Mutating an antibody Fv against an ASCH domain-containing protein

The starting design is an antibody Fv that sits across strands and loops of an ASCH domain-containing protein from Katanobacteria. All structures here are modelled, and the effects on binding are computed estimates, untested by experiment.

Target: MEVLIMAPEHKAGIQGINGKVGTKKVTIRNRHRPQFRVDDMIRIVSSDDSWGCATILTSVEFYTYATIPEKDFVDDGFISREDMISGMKKYYPQIEPTSEVTVLRWGRIFMSWAKR

Starting design: VH: QVQLLESGGKLVKPGGSLRLSCAASGFDIDEKAHIWIRQAPGKGLEWISYIGAGRGNAIYADSLMGRFTISRDNAKNSLYLQMNSLRTEDTAVYYCARIKIEYTEDGDYVMLIDHWGQGTLVTVSS VL: DIVMTQSPLSLPVTPGEPASISCRSSQSPSYDYLGLFVEWYLQKPGQSPQLLIYLNSNRASGVPDRFSGSGSGTDFTLKISRVEAEDAGVYYCMQNLQMPPTFGGGTKVEIK

Predicted complex (target, then binder):
């Protein structure tokens, strides 16, 4: 089951409000993650289990921290490559610029639910 | 060319079980997402379940969750709908259908039902 | 769930004349800049449904230009500019903005 765990505060950015498109449509994940495929239905759930939603993966791209295009880390909310690497090292202290990443993008949310 | 063929529909008693099959030809079943849709006599169309391309993640209509299971066998190029605890309101023609996902330039998508099977009749009656 | 309501239930049409089928949704199936997630399907006698229109106004591949979709807000229309004998069948509107996708009750078009 393909599930993306997200911080709870991303609800409005991911799901949108009142028919408006959510602005958070990308996540950068540590390591090569080939189990994610374009056209897959994925679930995005909050880490505190207070919300969830389902969408379609529209892009799955593999890079290293050194090669992620600027658009991808800016769209994921980082102000620079250095900002991204510093933020990721907080959770993965052994990463290097040559360490692999997976960039996932999705489209509109077609299903959402409150706390299960 | 592209074809979906349902089978396995028959008369069953309430509380019974039935497995429907949907054989695909002209494409590999795991290349596309698929759905089951049913049409009760004299009624409109009702979505039942969705199975994604690739690894085949599934979702179900809330009212049917727990009784019906969609699955896929790539070696047989086929989808299945396992139906348990059948009720008279489950009487319908059951269609499998293929989803084509069209992408927009903005990185979004539209789901299209681009091919339907011919349907198989399930009758749930005493 | 978004409820789709069609009218009329039955529509007898003389060959060569226009036909118009209405669909109304309980809430707009709009998504910001992407438009209206309304699809139209035709189920000919003895056949499974086939896609005619998606995103309210786009004709699917191979669909004749006599079919057109339009509408806004919660009101949508399928028009056939000059009905032909092969157009007989039941027409369904459907929203595909959110799960579950939901269908209208159908409009039976009969050629007289």
């Amino acid at each position: 089951m393909e599930v993306l765990i997200m911080a709870p505060e991303h609800k409005a950015g991911i799901q949108g409000i009142n028919g408006k498109v959510g602005t958070k449509k990308v996540t950068i994940r540590n390591r090569h993650r080939p189990q994610f495929r374009v056209d897959d239905m994925i679930r995005i759930v909050s880490s505190d289990d207070s919300w969830g939603c389902a969408t379609i993966l529209t892009s799955v791209e593999f890079y290293t921290y050194a090669t992620i295009p600027e658009k991808d880390f800016v769209d994921d909310g980082f102000i620079s490559r250095e900002d991204m690497i510093s933020g990721m090292k907080k959770y993965y202290p052994q990463i290097e610029p040559t360490s692999e990443v997976t960039v996932l993008r999705w489209g509109r949310i077609f299903m959402s639910w409150a706390k299960r | 060319q592209v074809q979906l063929l349902e089978s396995g529909g028959k008369l069953v008693k309430p509380g019974g079980s039935l497995r429907l099959s949907c054989a695909a030809s002209g494409f590999d079943i795991d290349e596309k997402a698929h759905i089951w849709i049913r049409q009760a006599p004299g009624k409109g169309l009702e979505w039942i379940s969705y199975i994604g391309a690739g690894r085949g993640n599934a979702i179900y209509a809330d009212s049917l969750m727990g009784r019906f299971t969609i699955s896929r066998d790539n070696a047989k190029n086929s989808l299945y709908l396992q139906m348990n605890s059948l009720r008279t309101e489950d009487t319908a023609v059951y269609y499998c259908a293929r989803i084509k996902i069209e992408y927009t330039e903005d990185g979004d998508y539209v789901m299209l039902i681009d091919h339907w099977g011919q349907g198989t009749l399930v009758t749930v009656s005493s | 769930d978004i409820v789709m309501t069609q009218s009329p239930l039955s529509l007898p049409v003389t060959p060569g004349e226009p036909a118009s089928i209405s669909c109304r949704s309980s809430q707009s199936p709009s998504y910001d800049y992407l438009g209206l997630f309304v699809e139209w399907y035709l189920q000919k006698p003895g056949q499974s449904p086939q896609l005619l229109i998606y995103l309210n106004s786009n004709r699917a591949s191979g669909v004749p230009d006599r079919f057109s979709g339009s509408g806004s807000g919660t009101d949508f229309t399928l028009k056939i500019s000059r009905v032909e004998a092969e157009d007989a069948g039941v027409y369904y509107c459907m929203q595909n903005l959110q799960m579950p996708p939901t269908f209208g009750g159908g409009t039976k078009v009969e050629i007289k």

Numbering is sequential along each chain. Binder residues are marked VH or VL; all others belong to the target. CDR-H2 lies against target Met41 and forms a salt bridge with Glu2, while CDR-H3 covers Asp39, Ile56, Thr58 and Arg108. CDR-L1 reaches Val21 and Arg108, and the CDR-L3 backbone hydrogen-bonds to Arg108 and Phe110. This design is the current lead at the outset.

Round 1. Is the VL p.Leu97Pro variant predicted to hold the target more tightly? Result: Seemingly not; its modelled grip loosens greatly, and the mutation is dropped. VL Leu97, in CDR-L3, hydrogen-bonds to target Arg108 through its backbone. Proline restricts backbone shape and may distort this loop, but the variant cannot be placed reliably, so its contacts are unknown.

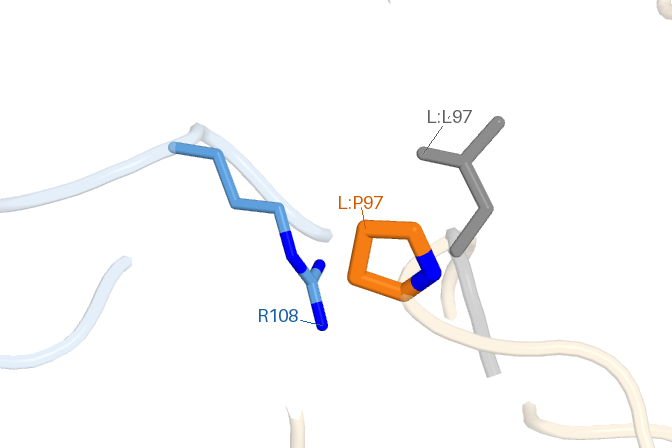
VL p.Leu97Pro overlaid on the earlier pose near Arg108, with the old side chain gray, the new one orange and the target residue blue. The close-ups each come from a single predicted structure, whose polar contacts are dashed; some don't hold up in repeat predictions, and the text doesn't count them.

Round 2. How does VH p.Asn57Ser compare with the current lead in predicted affinity? Result: It matches closely and is not kept. In CDR-H2, VH Asn57 rests against target Met1 and hydrogen-bonds to the Met41 backbone. The shorter serine only grazes Met1, Glu2 and Met41, suggesting that the asparagine's contacts add little.

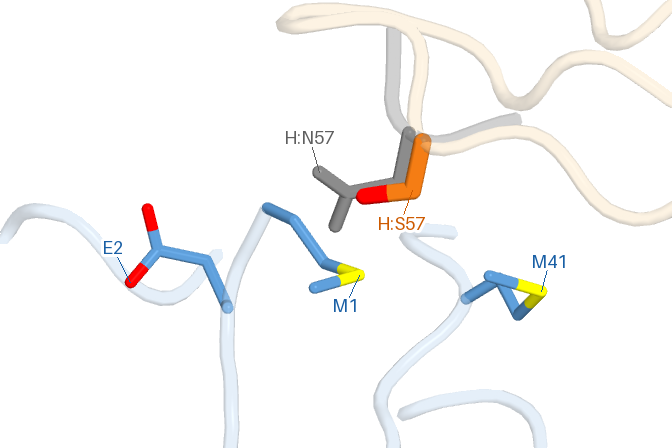
VH p.Asn57Ser beside target Met1, Glu2 and Met41.

Round 3. How should VL p.Tyr33Asn rank against the current lead in modelled binding? Result: About level, so tyrosine stays. VL Tyr33 in CDR-L1 leans on target Val21, whereas asparagine makes no lasting contact. That particular ring contact appears dispensable.

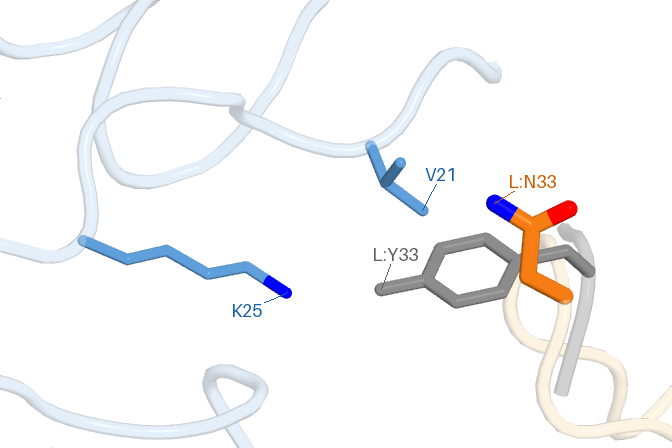
VL p.Tyr33Asn with target Val21 and Lys25.

Round 4. Could VH p.Gly54His together with VL p.Phe37Tyr weaken the interaction? Result: Unlikely; the pair is predicted to strengthen it, and both enter the current lead. VH Gly54 in CDR-H2 hardly reaches target Asp40, while histidine lays a ring against Arg37 and Asp40. In CDR-L1, VL Tyr37 meets target Arg108 as phenylalanine does. Elsewhere, VH Asp108 loses its salt bridge to target Lys25. The added histidine surface may explain the gain, but neither mutation can be credited alone.

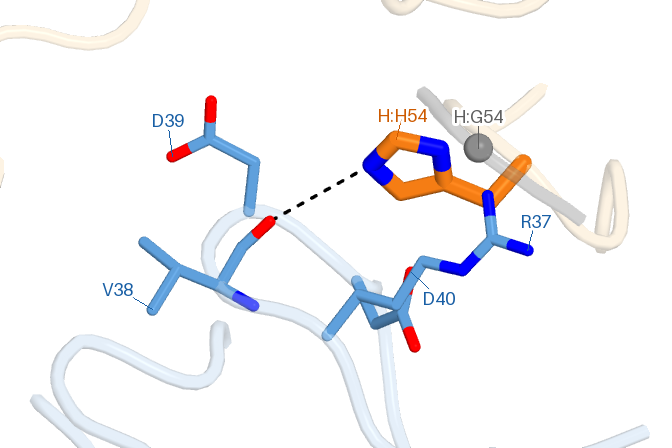
VH p.Gly54His beside target Arg37, Val38, Asp39 and Asp40.

Round 5. What is the computed binding outcome of VL p.Met99Val? Result: Impaired binding, so the mutation is discarded. At this CDR-L3 position, both residues form a backbone-to-backbone hydrogen bond with target Phe110 and touch Phe110 and Met111. Those contacts do not explain the loss, although VH Asp108 stops packing against target Arg108. Short, beta-branched valine may fit the site less well.

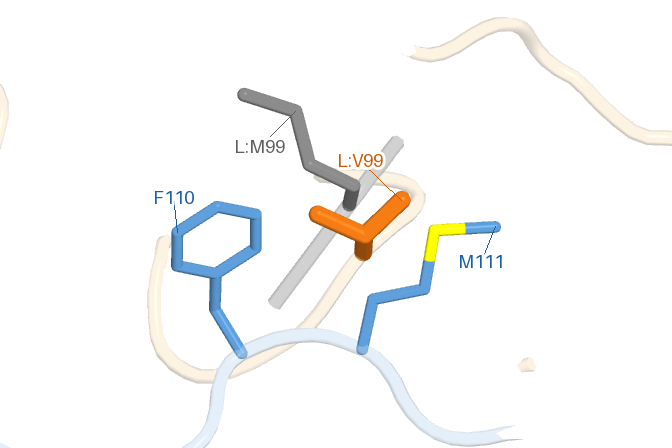
VL p.Met99Val with target Phe110 and Met111.

Round 6. How does predicted affinity change with VH p.His54Tyr? Result: It holds steady, and histidine remains. Either ring lies against target Arg37 and Asp40, and neighbouring VH Arg55 gains contacts with Asp40 to no evident benefit. The position seems to accept both rings about equally.

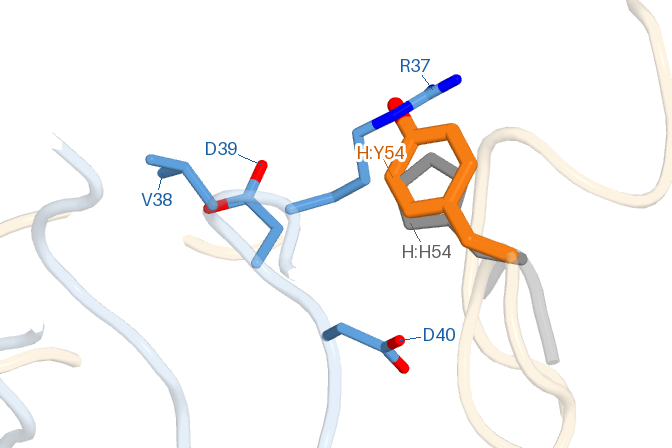
VH p.His54Tyr beside target Arg37, Val38, Asp39 and Asp40.

Round 7. Is the VL p.Met99Phe variant predicted to hold the target more tightly? Result: Seemingly yes, and it becomes the current lead. Phenylalanine preserves methionine's backbone hydrogen bond and its contacts with target Phe110 and Met111. VL Pro101 now also meets Phe110, and VH Tyr109 reaches Thr58. A larger hydrophobic side chain without valine's branching may seat CDR-L3 better on this nonpolar patch.

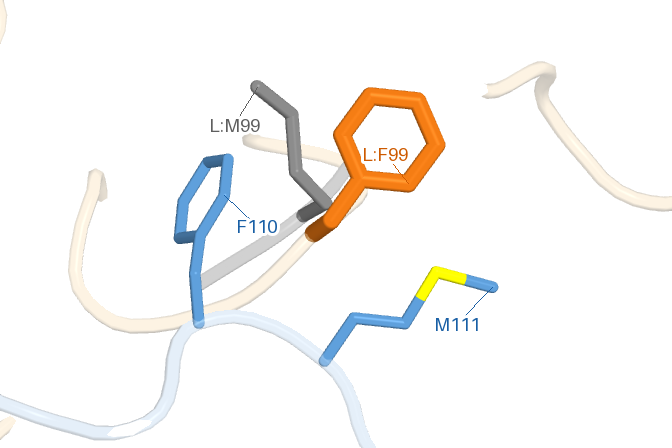
VL p.Met99Phe with target Phe110 and Met111.

Round 8. How does VH p.Tyr50Arg compare with the current lead in expected affinity? Result: It falls far short and is set aside. VH Tyr50 in CDR-H2 presses against target Met41; arginine loses that contact and merely brushes Ile56 and Phe110. The salt bridge that VH Asp108 makes with target Arg108 in the current lead also disappears. A charge is probably costly among these hydrophobic strand residues.

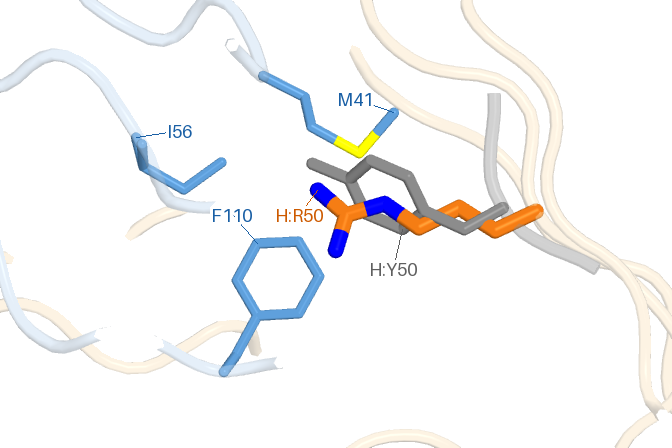
VH p.Tyr50Arg with target Met41, Ile56 and Phe110.

Round 9. Where should VL p.Tyr37Asp rank in predicted binding? Result: Far below the current lead, which stands. VL Tyr37 lies against target Arg108, but aspartate finds no stable partner on the target, and VH Asp108 loses its salt bridge to that arginine. Opposite charge is apparently no substitute here for the reach and flat face of an aromatic ring.

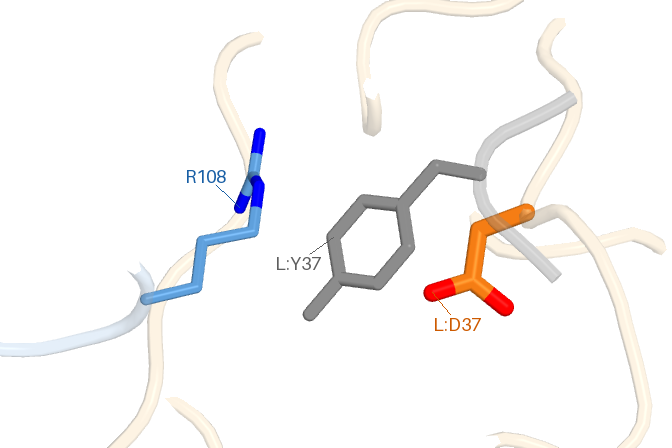
VL p.Tyr37Asp near target Arg108.

Round 10. Could VH p.Tyr109Phe weaken the interaction? Result: Unlikely; it is expected to strengthen it and joins the current lead. This CDR-H3 ring stays against target Ile56, Gly107 and Arg108, trades Thr58 for Phe110, and gives up its hydroxyl's hydrogen bond to the Arg108 backbone. The largely nonpolar site may prefer a plain ring. Changes elsewhere could also contribute: VH His54 gains a hydrogen bond to Asp40 and VL Leu34 meets Arg108, though VL Phe99 no longer packs against Phe110.

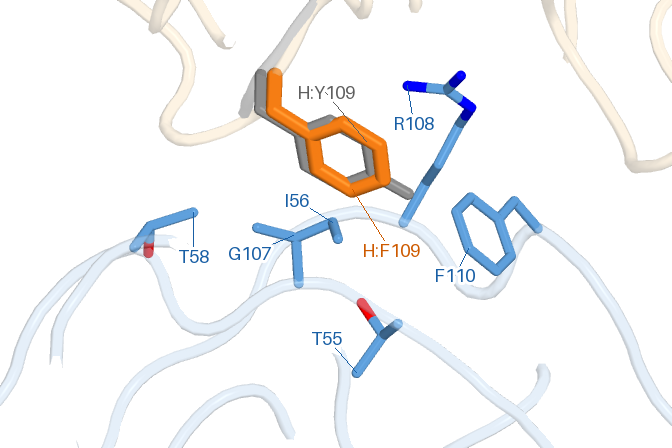
VH p.Tyr109Phe among target Ile56, Thr58, Gly107, Arg108 and Phe110.

Round 11. What binding outcome is computed for VH p.Gly107Tyr with VL p.Asn96Pro? Result: Impaired binding, so neither is kept. VH Gly107 in CDR-H3 only skims the target, whereas tyrosine contacts Ser59 and Arg105 and makes a backbone hydrogen bond to Thr58. In CDR-L3, proline loses the backbone hydrogen bond between VL Asn96 and target Arg108. That loss may outweigh the new contacts, but this round cannot separate the two.

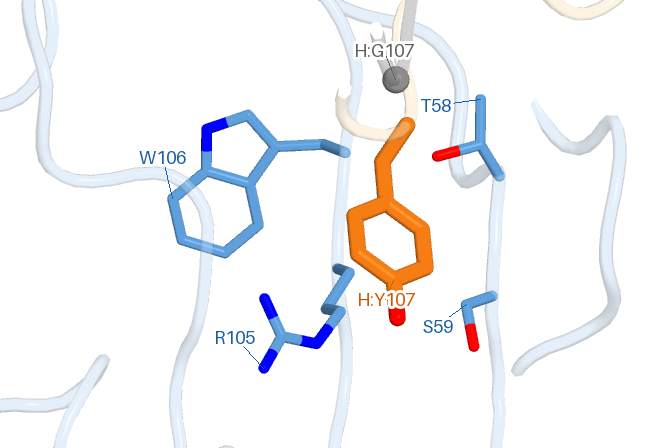
VH p.Gly107Tyr with target Thr58, Ser59, Arg105 and Trp106.

Round 12. What happens to predicted affinity with VH p.Tyr103His and VL p.Asn96Pro? Result: It falls sharply, and both are dropped. In CDR-H3, histidine retains tyrosine's hydrogen bond to target Asp39 and contact with Thr58, but leaves Val38. Proline again loses the bond to Arg108, and VL Tyr37 also parts from that arginine. Disruption around Arg108 is a plausible cause, though the histidine may share responsibility.

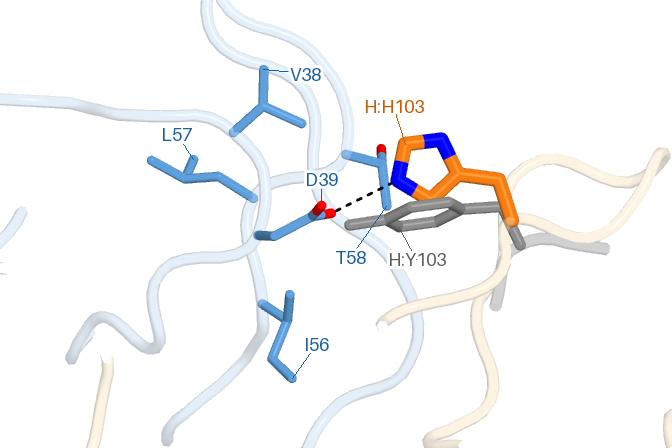
VH p.Tyr103His with target Val38, Asp39 and Thr58.

Round 13. Is VH p.Gly107Tyr alone predicted to tighten the hold on the target? Result: Seemingly not; the modelled grip stays similar, and glycine is retained. Tyrosine again adds contacts with target Thr58, Ser59 and Arg105, perhaps offset by losses such as the hydrogen bond from VH His54 to Asp40. This neutral outcome points to VL p.Asn96Pro as the harmful mutation in round 11.

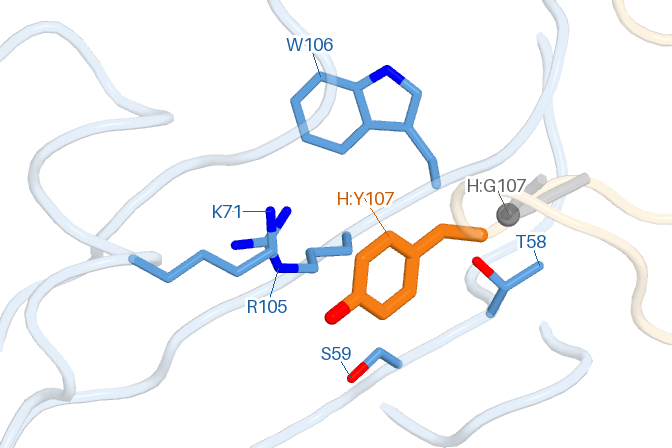
VH p.Gly107Tyr with target Thr58, Ser59, Lys71, Arg105 and Trp106.

Round 14. How does VH p.Lys32Tyr plus VH p.Gly107Tyr compare with the current lead in computed affinity? Result: It falls far short, and neither is adopted. At VH position 32 in CDR-H1, neither lysine nor tyrosine keeps contact with the target, and VH Tyr107 now only grazes Thr58. Since VH p.Gly107Tyr alone is neutral, VH p.Lys32Tyr or the combination is implicated. Direct contacts do not explain this; altered loop shape is one possibility.

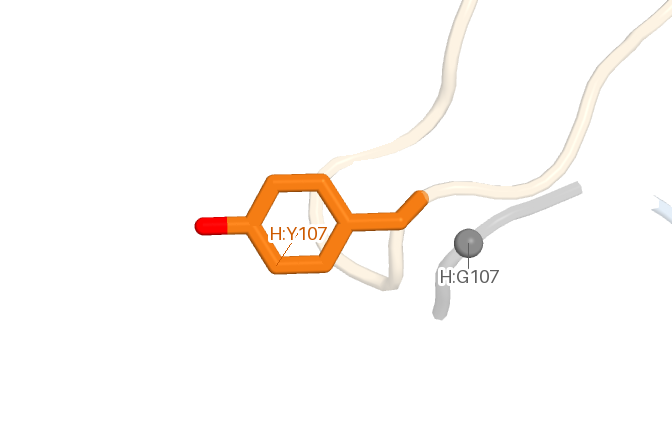
VH p.Gly107Tyr, with no target residue near enough to be drawn.

Round 15. How should VH p.Phe109Glu rank in modelled binding? Result: Far below the current lead, so phenylalanine stays. VH Phe109 nestles among target Ile56, Gly107, Arg108 and Phe110. The variant yields no dependable pose to inspect, but replacing the ring with a carboxylate probably sacrifices hydrophobic packing and brings charge to a poorly suited site.

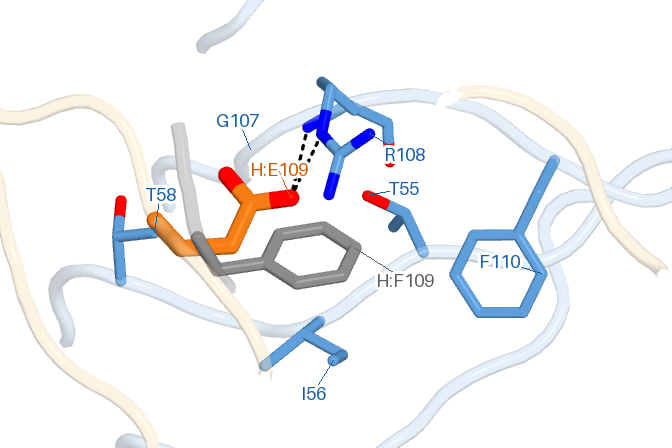
VH p.Phe109Glu with target Ile56, Gly107, Arg108 and Phe110.

Round 16. Could VH p.Asp108Gln weaken the interaction? Result: Yes, it is predicted to weaken it greatly and is rejected. VH Asp108 in CDR-H3 engages target Arg108 through packing, a salt bridge and a hydrogen bond to its backbone. The longer, uncharged glutamine holds no consistent contact, and the Fv shifts on the target. The aspartate therefore seems to help anchor the pose.

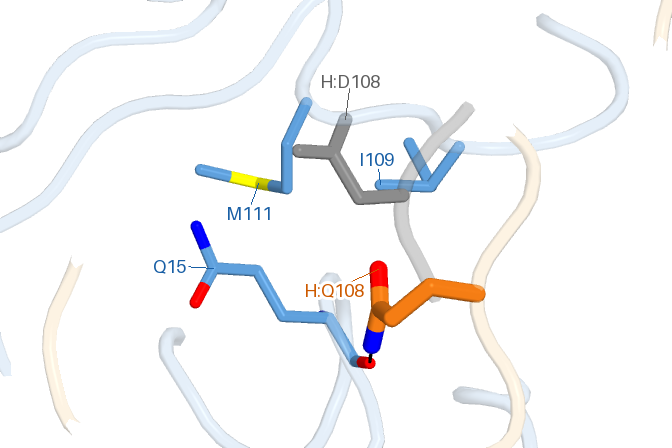
VH p.Asp108Gln, with the earlier binder overlaid on the new pose, near target Gln15, Ile109 and Met111.

Round 17. What is the predicted binding outcome of VL p.Phe99Ile? Result: Severely impaired binding, leaving the current lead unchanged. Isoleucine touches target Phe110 but loses phenylalanine's backbone hydrogen bond to it, along with the contact to target Met111. Together with valine in round 5, this suggests that beta-branching suits the position poorly, even in a hydrophobic residue.

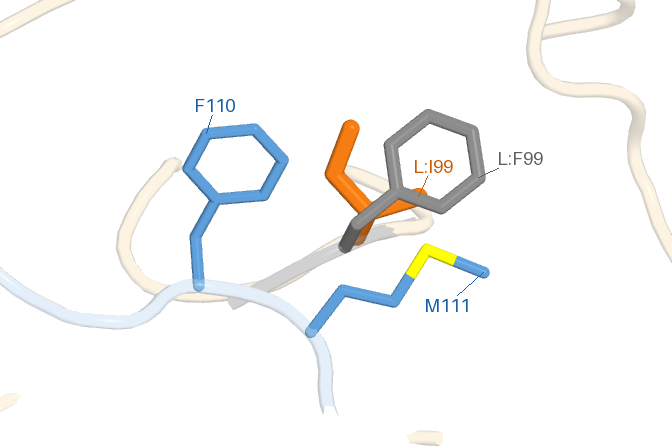
VL p.Phe99Ile with target Phe110 and Met111.

The best design overall comes from round 10 and carries VH p.Gly54His, VH p.Tyr109Phe, VL p.Phe37Tyr and VL p.Met99Phe. It is predicted to bind far better than the starting design, and its interface is modelled with confidence.

Final design: VH: QVQLLESGGKLVKPGGSLRLSCAASGFDIDEKAHIWIRQAPGKGLEWISYIGAHRGNAIYADSLMGRFTISRDNAKNSLYLQMNSLRTEDTAVYYCARIKIEYTEDGDFVMLIDHWGQGTLVTVSS VL: DIVMTQSPLSLPVTPGEPASISCRSSQSPSYDYLGLYVEWYLQKPGQSPQLLIYLNSNRASGVPDRFSGSGSGTDFTLKISRVEAEDAGVYYCMQNLQFPPTFGGGTKVEIK

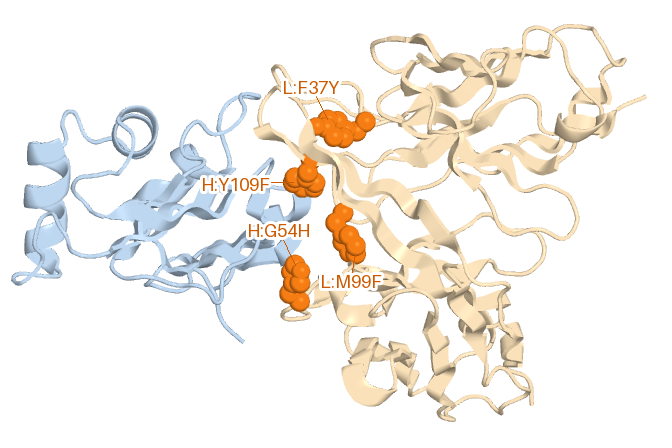
The final complex, with the target pale blue, the binder pale orange and side chains that differ from the start shown as orange spheres.

What does this target want from a binder? The predictions favor surrounding target Arg108 with an aspartate at VH 108, an aromatic ring at VL 37, and backbone hydrogen bonds from VL 96 and VL 97. Over the hydrophobic strand residues Met41, Ile56, Phe110 and Met111 of the target, they favor tyrosine at VH 50 and phenylalanine at VH 109 and VL 99. Beside target Arg37 and Asp40, histidine and tyrosine serve similarly at VH 54, while the substitutions tried singly at VH 57, VH 107 and VL 33 make little difference.

The predictions disfavor charged replacements for the rings at VH 50, VH 109 and VL 37, glutamine at VH 108, proline at VL 96 or VL 97, and beta-branched residues at VL 99. They also suggest caution at VH 32, even though it makes no steady contact with the target.